The target is an HTH-type transcriptional regulator from Bacillaceae.

Target sequence: MGTTKKELIMQEIMIEFSKTVEMFGLTPLEARLFSFLYLSEKPLTLDDMSDALGKSKTSMSTNIRSLLELNLVTRVWKKGVRKDLYEANSQLFKAFMNFYLKNWIDQANQQKNSLEEIEKNIKRAKNNEELTALKEGLKHIIGFHRQLEETYKELNQD

Starting binder sequence: SIIEAFRKEFRRFLKHMGRFLEFLYKRVEETGDEELRKLYEKFVREYEEFLAEYRRLKEKLKKKEQ

All structures and effects on binding described here are computed predictions, not laboratory measurements.

## Variant 1

The starting minibinder, the first template, receives F13→W, F23→R and L24→W. F13 touches target T20, M23, F24 and F96, F23 lies against E12, I13 and E16, and L24 meets I13. There is reason to expect that these substitutions weaken binding. W13 trades target F96 for F93, W24 adds L39, and R23 keeps only a salt bridge to E16, which may not repay the lost aromatic packing.

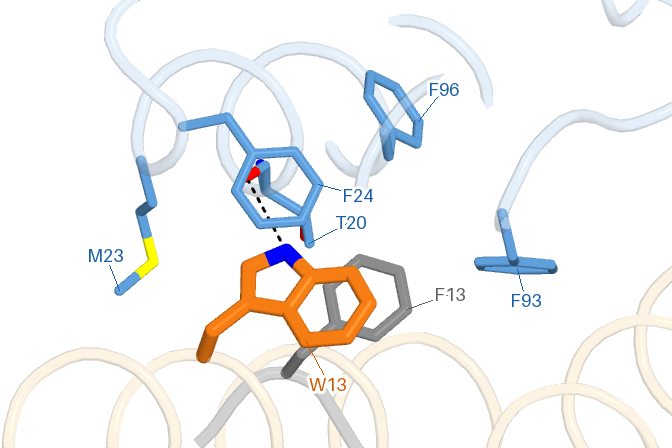
F13→W beside target T20, M23, F24, F93 and F96, with the old side chain gray, the new one orange and target residues blue. In every panel, a dashed line is a polar contact in that particular model; the text goes by what most predictions agree on, which may be fewer bonds.

## Variant 2

H16→Q, R27→K and L57→F alter residues touching target T20 and M23, I9 and E12, and L155, respectively. The binder bearing them is predicted to stick better than the template, and replaces it. Q16 keeps its partners, K27 retains just the E12 salt bridge, and F57 moves to target T151. These contacts do not clearly explain the gain.

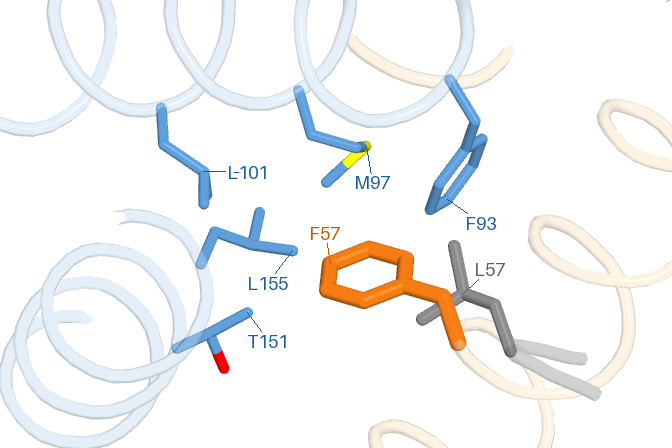
L57→F near target F93, M97, T151 and L155.

## Variant 3

I3→K, F6→L and F57→M replace side chains resting on target F144, Y100 and W104, and T151, respectively. The variant is predicted to associate about as readily as the template, which stays. K3 has no stable partner, L6 keeps only target W104, and M57 reaches L155. A new hydrogen bond from binder E9 to target Y100 may help offset the losses.

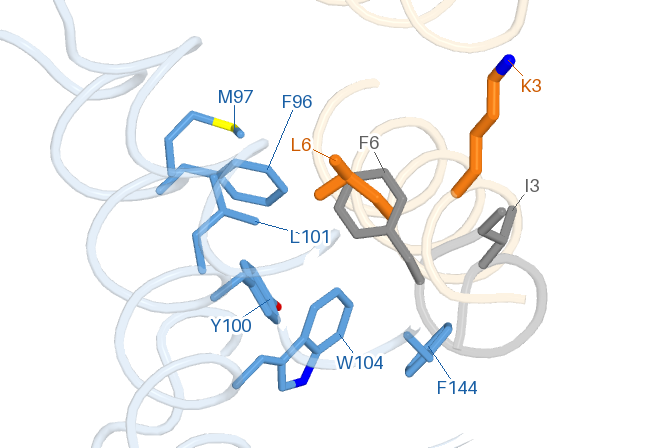
F6→L and I3→K near target Y100, W104 and F144.

## Variant 4

In I2→L, E9→Q and F13→L, the old I2 touches only target W104, E9 touches Y100, and F13 spans T20, M23, F24 and F96. Binding is expected to strengthen, and this becomes the template. L2 nestles among target W104, Q107, A108, Q111, I141 and F144, Q9 adds W104, and L13 keeps only F24. Leucine's shape plausibly suits the pocket around binder position 2, though its contribution is not isolated.

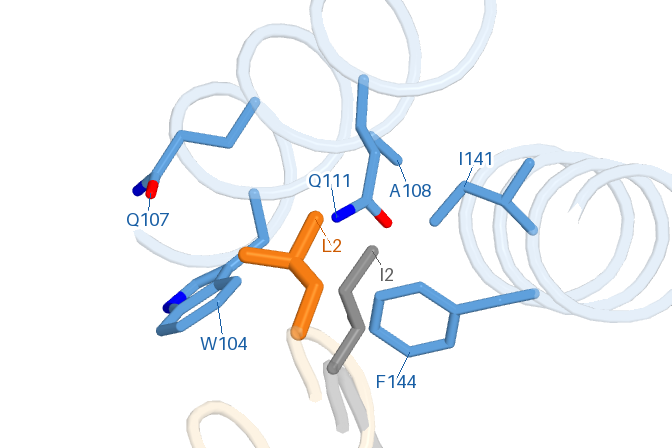
I2→L among target W104, A108, I141 and F144, with the old binder laid onto the new pose.

## Variant 5

F6→L shrinks a ring lying against target Y100, W104, F144 and L148, F23→R replaces one covering E12, I13 and E16, and E35→W removes a salt bridge to K6. This binder is predicted to stick far worse than the template. It cannot be placed reliably, perhaps because several separate patches suffer at once.

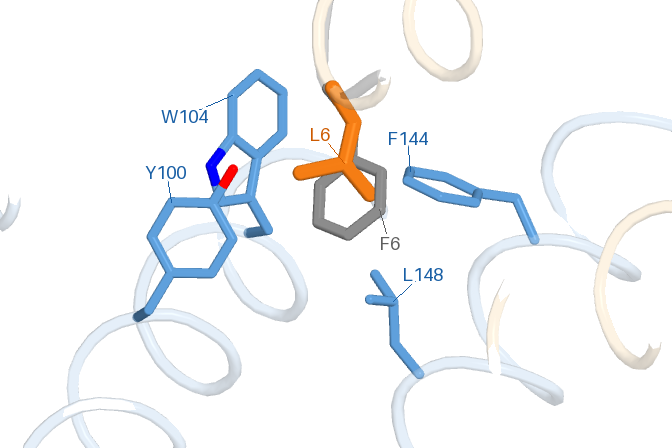
F6→L laid onto the template's pose, near target Y100, W104, F144 and L148.

## Variant 6

Y25→R, E46→I and E53→L come next. Y25 has no stable partner, E46 touches target L92 and hydrogen bonds to the F93 backbone, and E53 meets F93 and M97. The variant is predicted to associate more readily and becomes the template. R25 stays unengaged, I46 keeps target L92, and L53 adds T151. This greasy patch probably suits aliphatic side chains better than carboxylates, which are costly to bury.

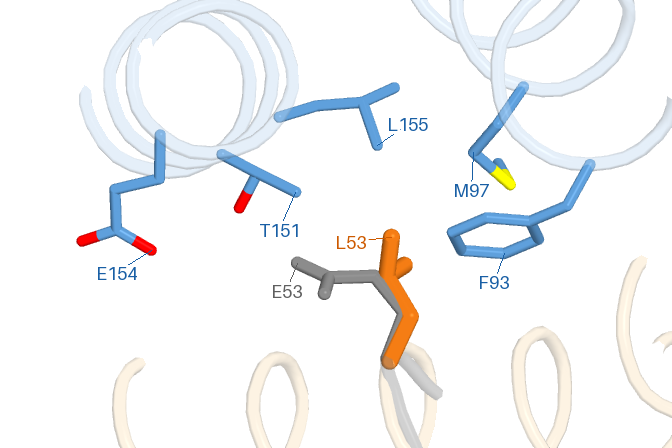
E53→L beside target F93, M97 and T151.

## Variant 7

F20→I, F23→K and F57→T remove rings that cover target I13, E16 and F17; E12, I13 and E16; and F144, Q147 and L148, respectively. There is reason to expect far weaker binding than with the template. No dependable pose emerges, plausibly because aromatic surface disappears from both binder helices.

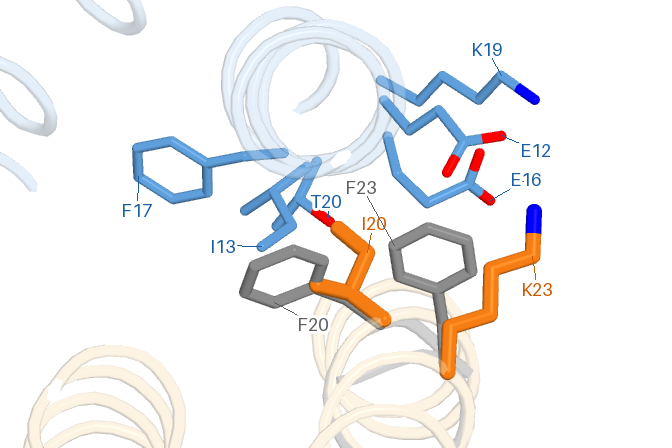
F20→I and F23→K laid onto the template's pose, near target E12, I13, E16 and F17.

## Variant 8

L2→A shortens the residue in the target's W104 pocket, Q9→R adds charge beside W104, and F20→M replaces the ring on I13, E16 and F17. The resulting binder is predicted to hold far less well than the template. Its placement is uncertain, but alanine would likely leave the pocket underfilled.

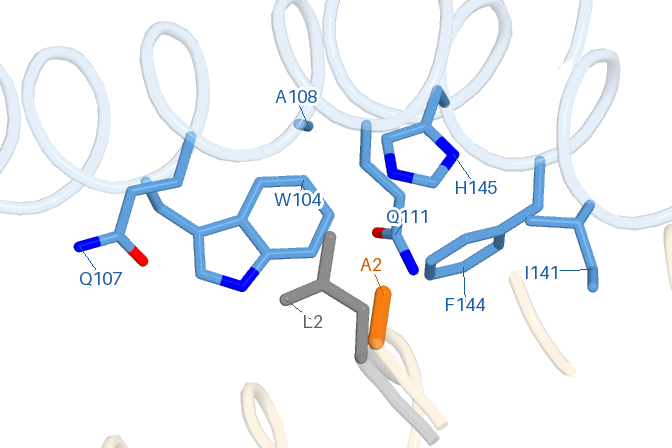
L2→A among target W104, A108, Q111, I141 and F144.

## Variant 9

Q16→P, I46→F and K64→S alter contacts with target K19, T20 and M23; L92; and Q147 and E150, respectively. Predicted association is far poorer than the template's. P16 keeps only target M23, F46 adds F93, and S64 loses the hydrogen bond and salt bridge. Proline may distort the first helix, consistent with distant binder L2 losing part of its pocket.

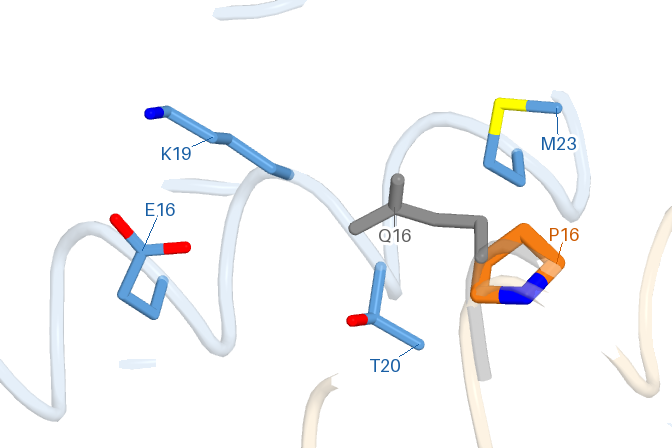
Q16→P beside target E16, K19, T20 and M23.

## Variant 10

F20→V, F43→H and F50→A replace rings facing target I13, E16 and F17; F17, Y38 and L39; and F24, F93 and M97, respectively. These substitutions are expected to make binding far weaker than the template's. No trustworthy complex results. Smaller or more polar side chains probably cannot cover this broad hydrophobic surface.

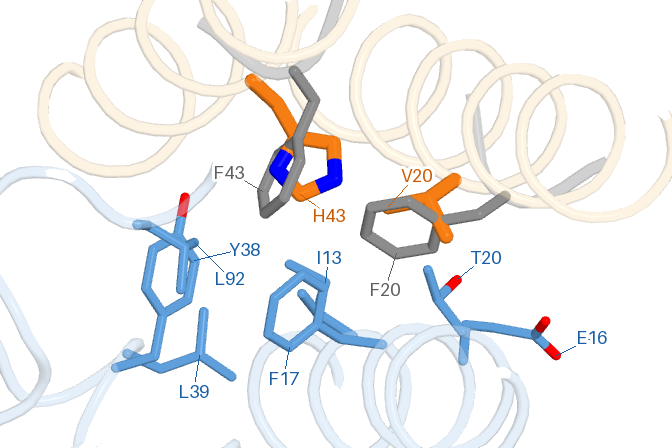
F20→V and F43→H near target I13, F17, Y38 and L39.

## Variant 11

F6→K and L53→K put charges where the template meets target Y100, W104, F144 and L148, and F93, M97 and T151, while L36→I changes a residue grazing I9, M10 and I13. The binder bearing them is predicted to stick worse than the template. I36 settles on target I13, but binder K6 keeps only W104 and K53 only F93, suggesting that lysine suits these nonpolar sites poorly.

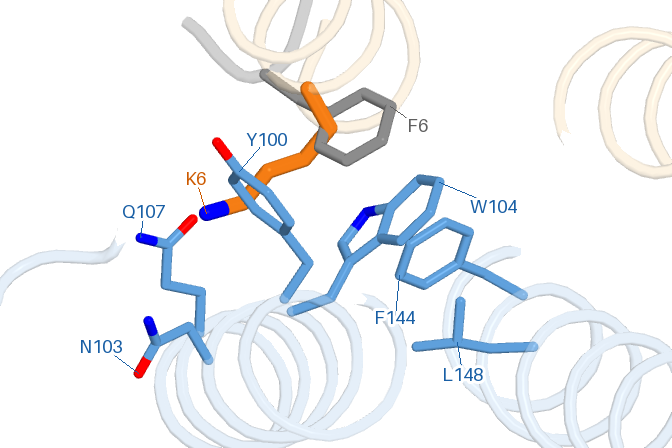
F6→K near target Y100, W104, F144 and L148.

## Variant 12

I3→E, L13→K and F20→I affect packing against target H140 and F144; F24; and I13, E16 and F17, respectively. The variant is predicted to associate far less readily than the template. With no reliable pose, charge at hydrophobic contacts and loss of the ring both remain possible causes.

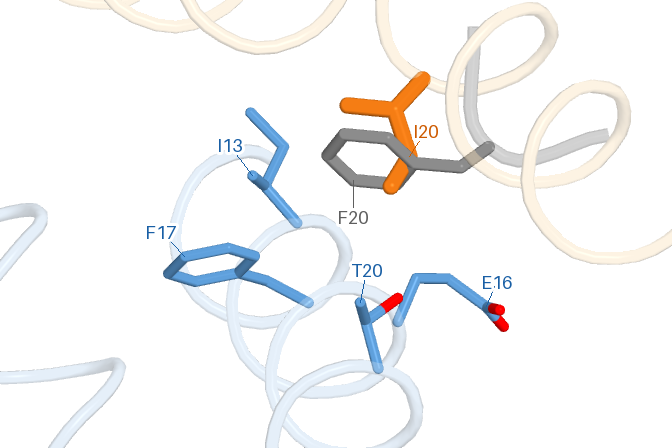
F20→I beside target I13, E16, F17 and T20.

## Variant 13

F10→V trims a residue on target M97 and Y100, F20→Y adds a hydroxyl near I13, E16 and F17, and K27→L removes the salt bridge to E12. There is reason to expect much weaker binding than with the template. The pose is unresolved, so the combined loss of packing and charge pairing is only a tentative explanation.

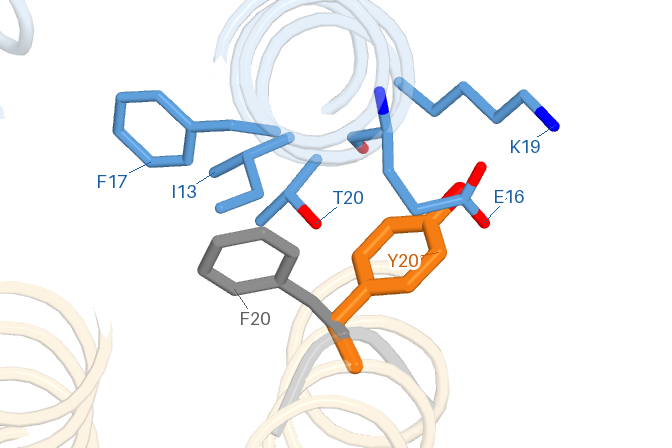
F20→Y laid onto the template's pose, near target I13, E16 and F17.

## Variant 14

L2→D and Q9→P change two partners of target W104, and F20→V shrinks the ring over I13, E16 and F17. This binder is predicted to stick far worse than the template and finds no convincing placement. A buried carboxylate, a proline within the helix and reduced packing could each contribute.

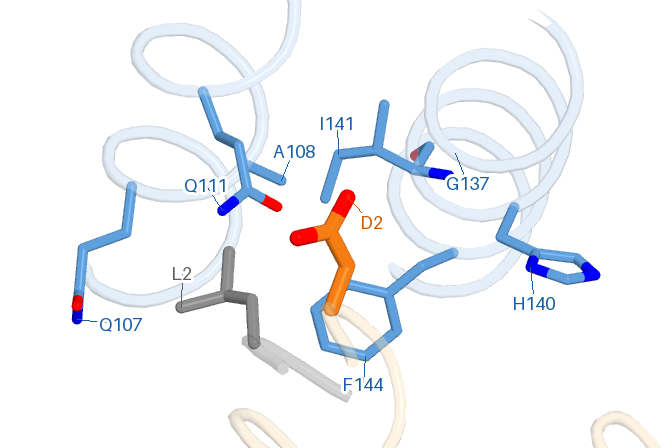
L2→D laid onto the template's pose, near target A108, Q111, I141 and F144.

## Variant 15

Q9→E, Q16→A and F20→Y alter residues on target W104; K19, T20 and M23; and I13, E16 and F17, respectively. The variant is predicted to associate less readily than the template. E9 adds target Y100, A16 keeps only M23, and Y20 exchanges packing on I13 for a hydrogen bond to its backbone. Thinner packing may matter, as may binder K64 releasing target Q147 and E150.

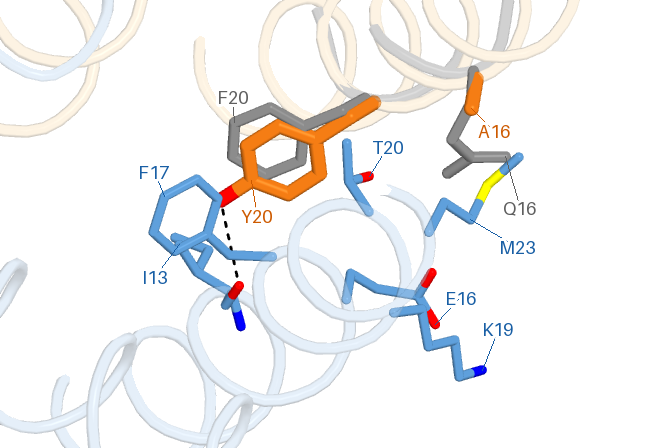
F20→Y and Q16→A beside target I13, F17, K19, T20 and M23.

## Variant 16

L2→Q changes the occupant of the target's W104 pocket, F43→L the ring on F17, Y38 and L39, and E49→D a neighbor of F93. Binding is expected to be far weaker than the template's. Q2 hydrogen bonds to target Q111 but otherwise touches only A108, L43 keeps only Y38, and D49 stays on F93. The polar bond apparently cannot replace the lost hydrophobic contact.

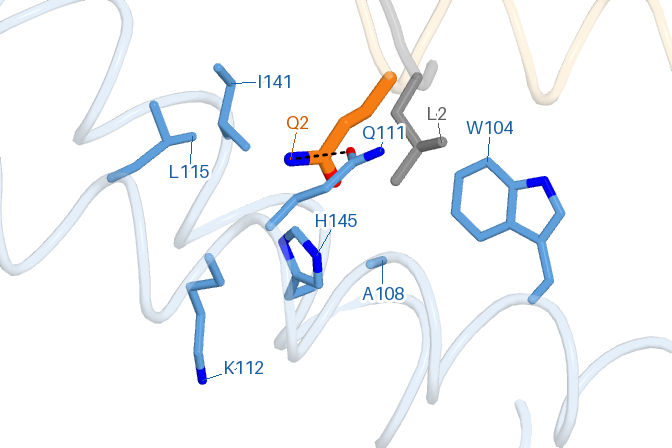
L2→Q among target W104, A108, Q111 and I141.

## Variant 17

L13→Y, L36→M and F43→M replace residues that respectively touch target F24, brush I9, M10 and I13, and cover F17, Y38 and L39. The binder bearing them is predicted to stick far worse than the template. No reliable contacts are available to explain this, though losing the ring at binder position 43 may contribute.

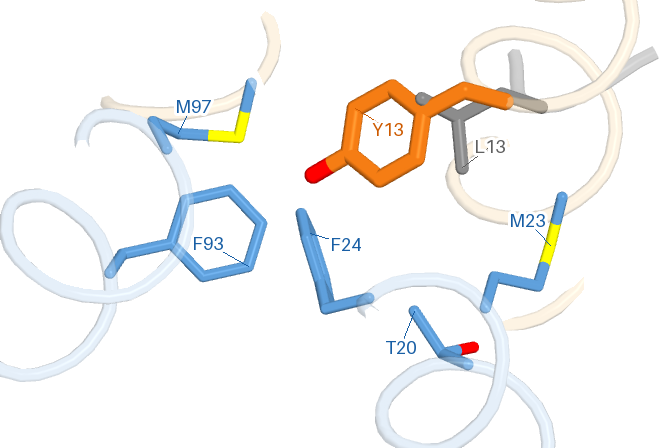
L13→Y near target T20, M23, F24, F93 and M97.

## What the target wants

The best design is variant 6, predicted to bind far better than the start, with a confidently modelled interface. It carries I2→L, E9→Q, F13→L, H16→Q, Y25→R, R27→K, E46→I, E53→L and L57→F.

Final sequence: SLIEAFRKQFRRLLKQMGRFLEFLRKKVEETGDEELRKLYEKFVRIYEEFLALYRRFKEKLKKKEQ

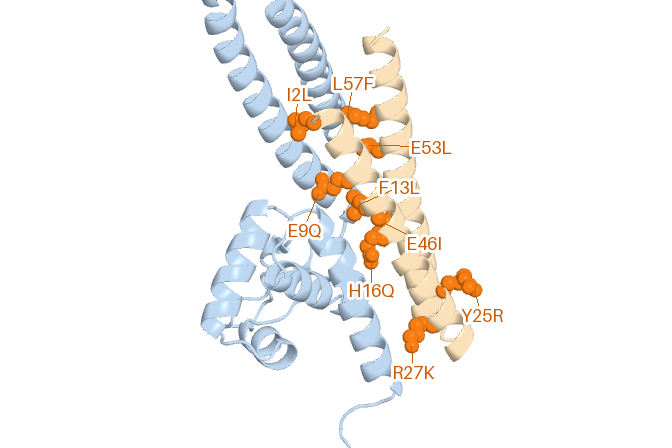
The final complex, with the target pale blue, the binder pale orange and side chains that differ from the start as orange spheres.

The predictions favor a long hydrophobic face across both binder helices, although grouped substitutions leave individual preferences inferred. On the first helix, they favor leucine at position 2 in the target's W104 pocket, a nonpolar residue at 6, and phenylalanines at 20 and 23 around target I13. On the second, they favor phenylalanines at 43 and 50, aliphatic residues at 46 and 53 near target L92 and F93, and a large hydrophobic residue at 57. At the edges, binder K27, D33, E35, K60 and K64 pair with opposite target charges.

The predictions disfavor prolines within the first helix, charges on the hydrophobic face, and small or polar residues at position 2. Every variant replacing binder F20, F23 or F43 is predicted to bind worse, so those rings are best kept.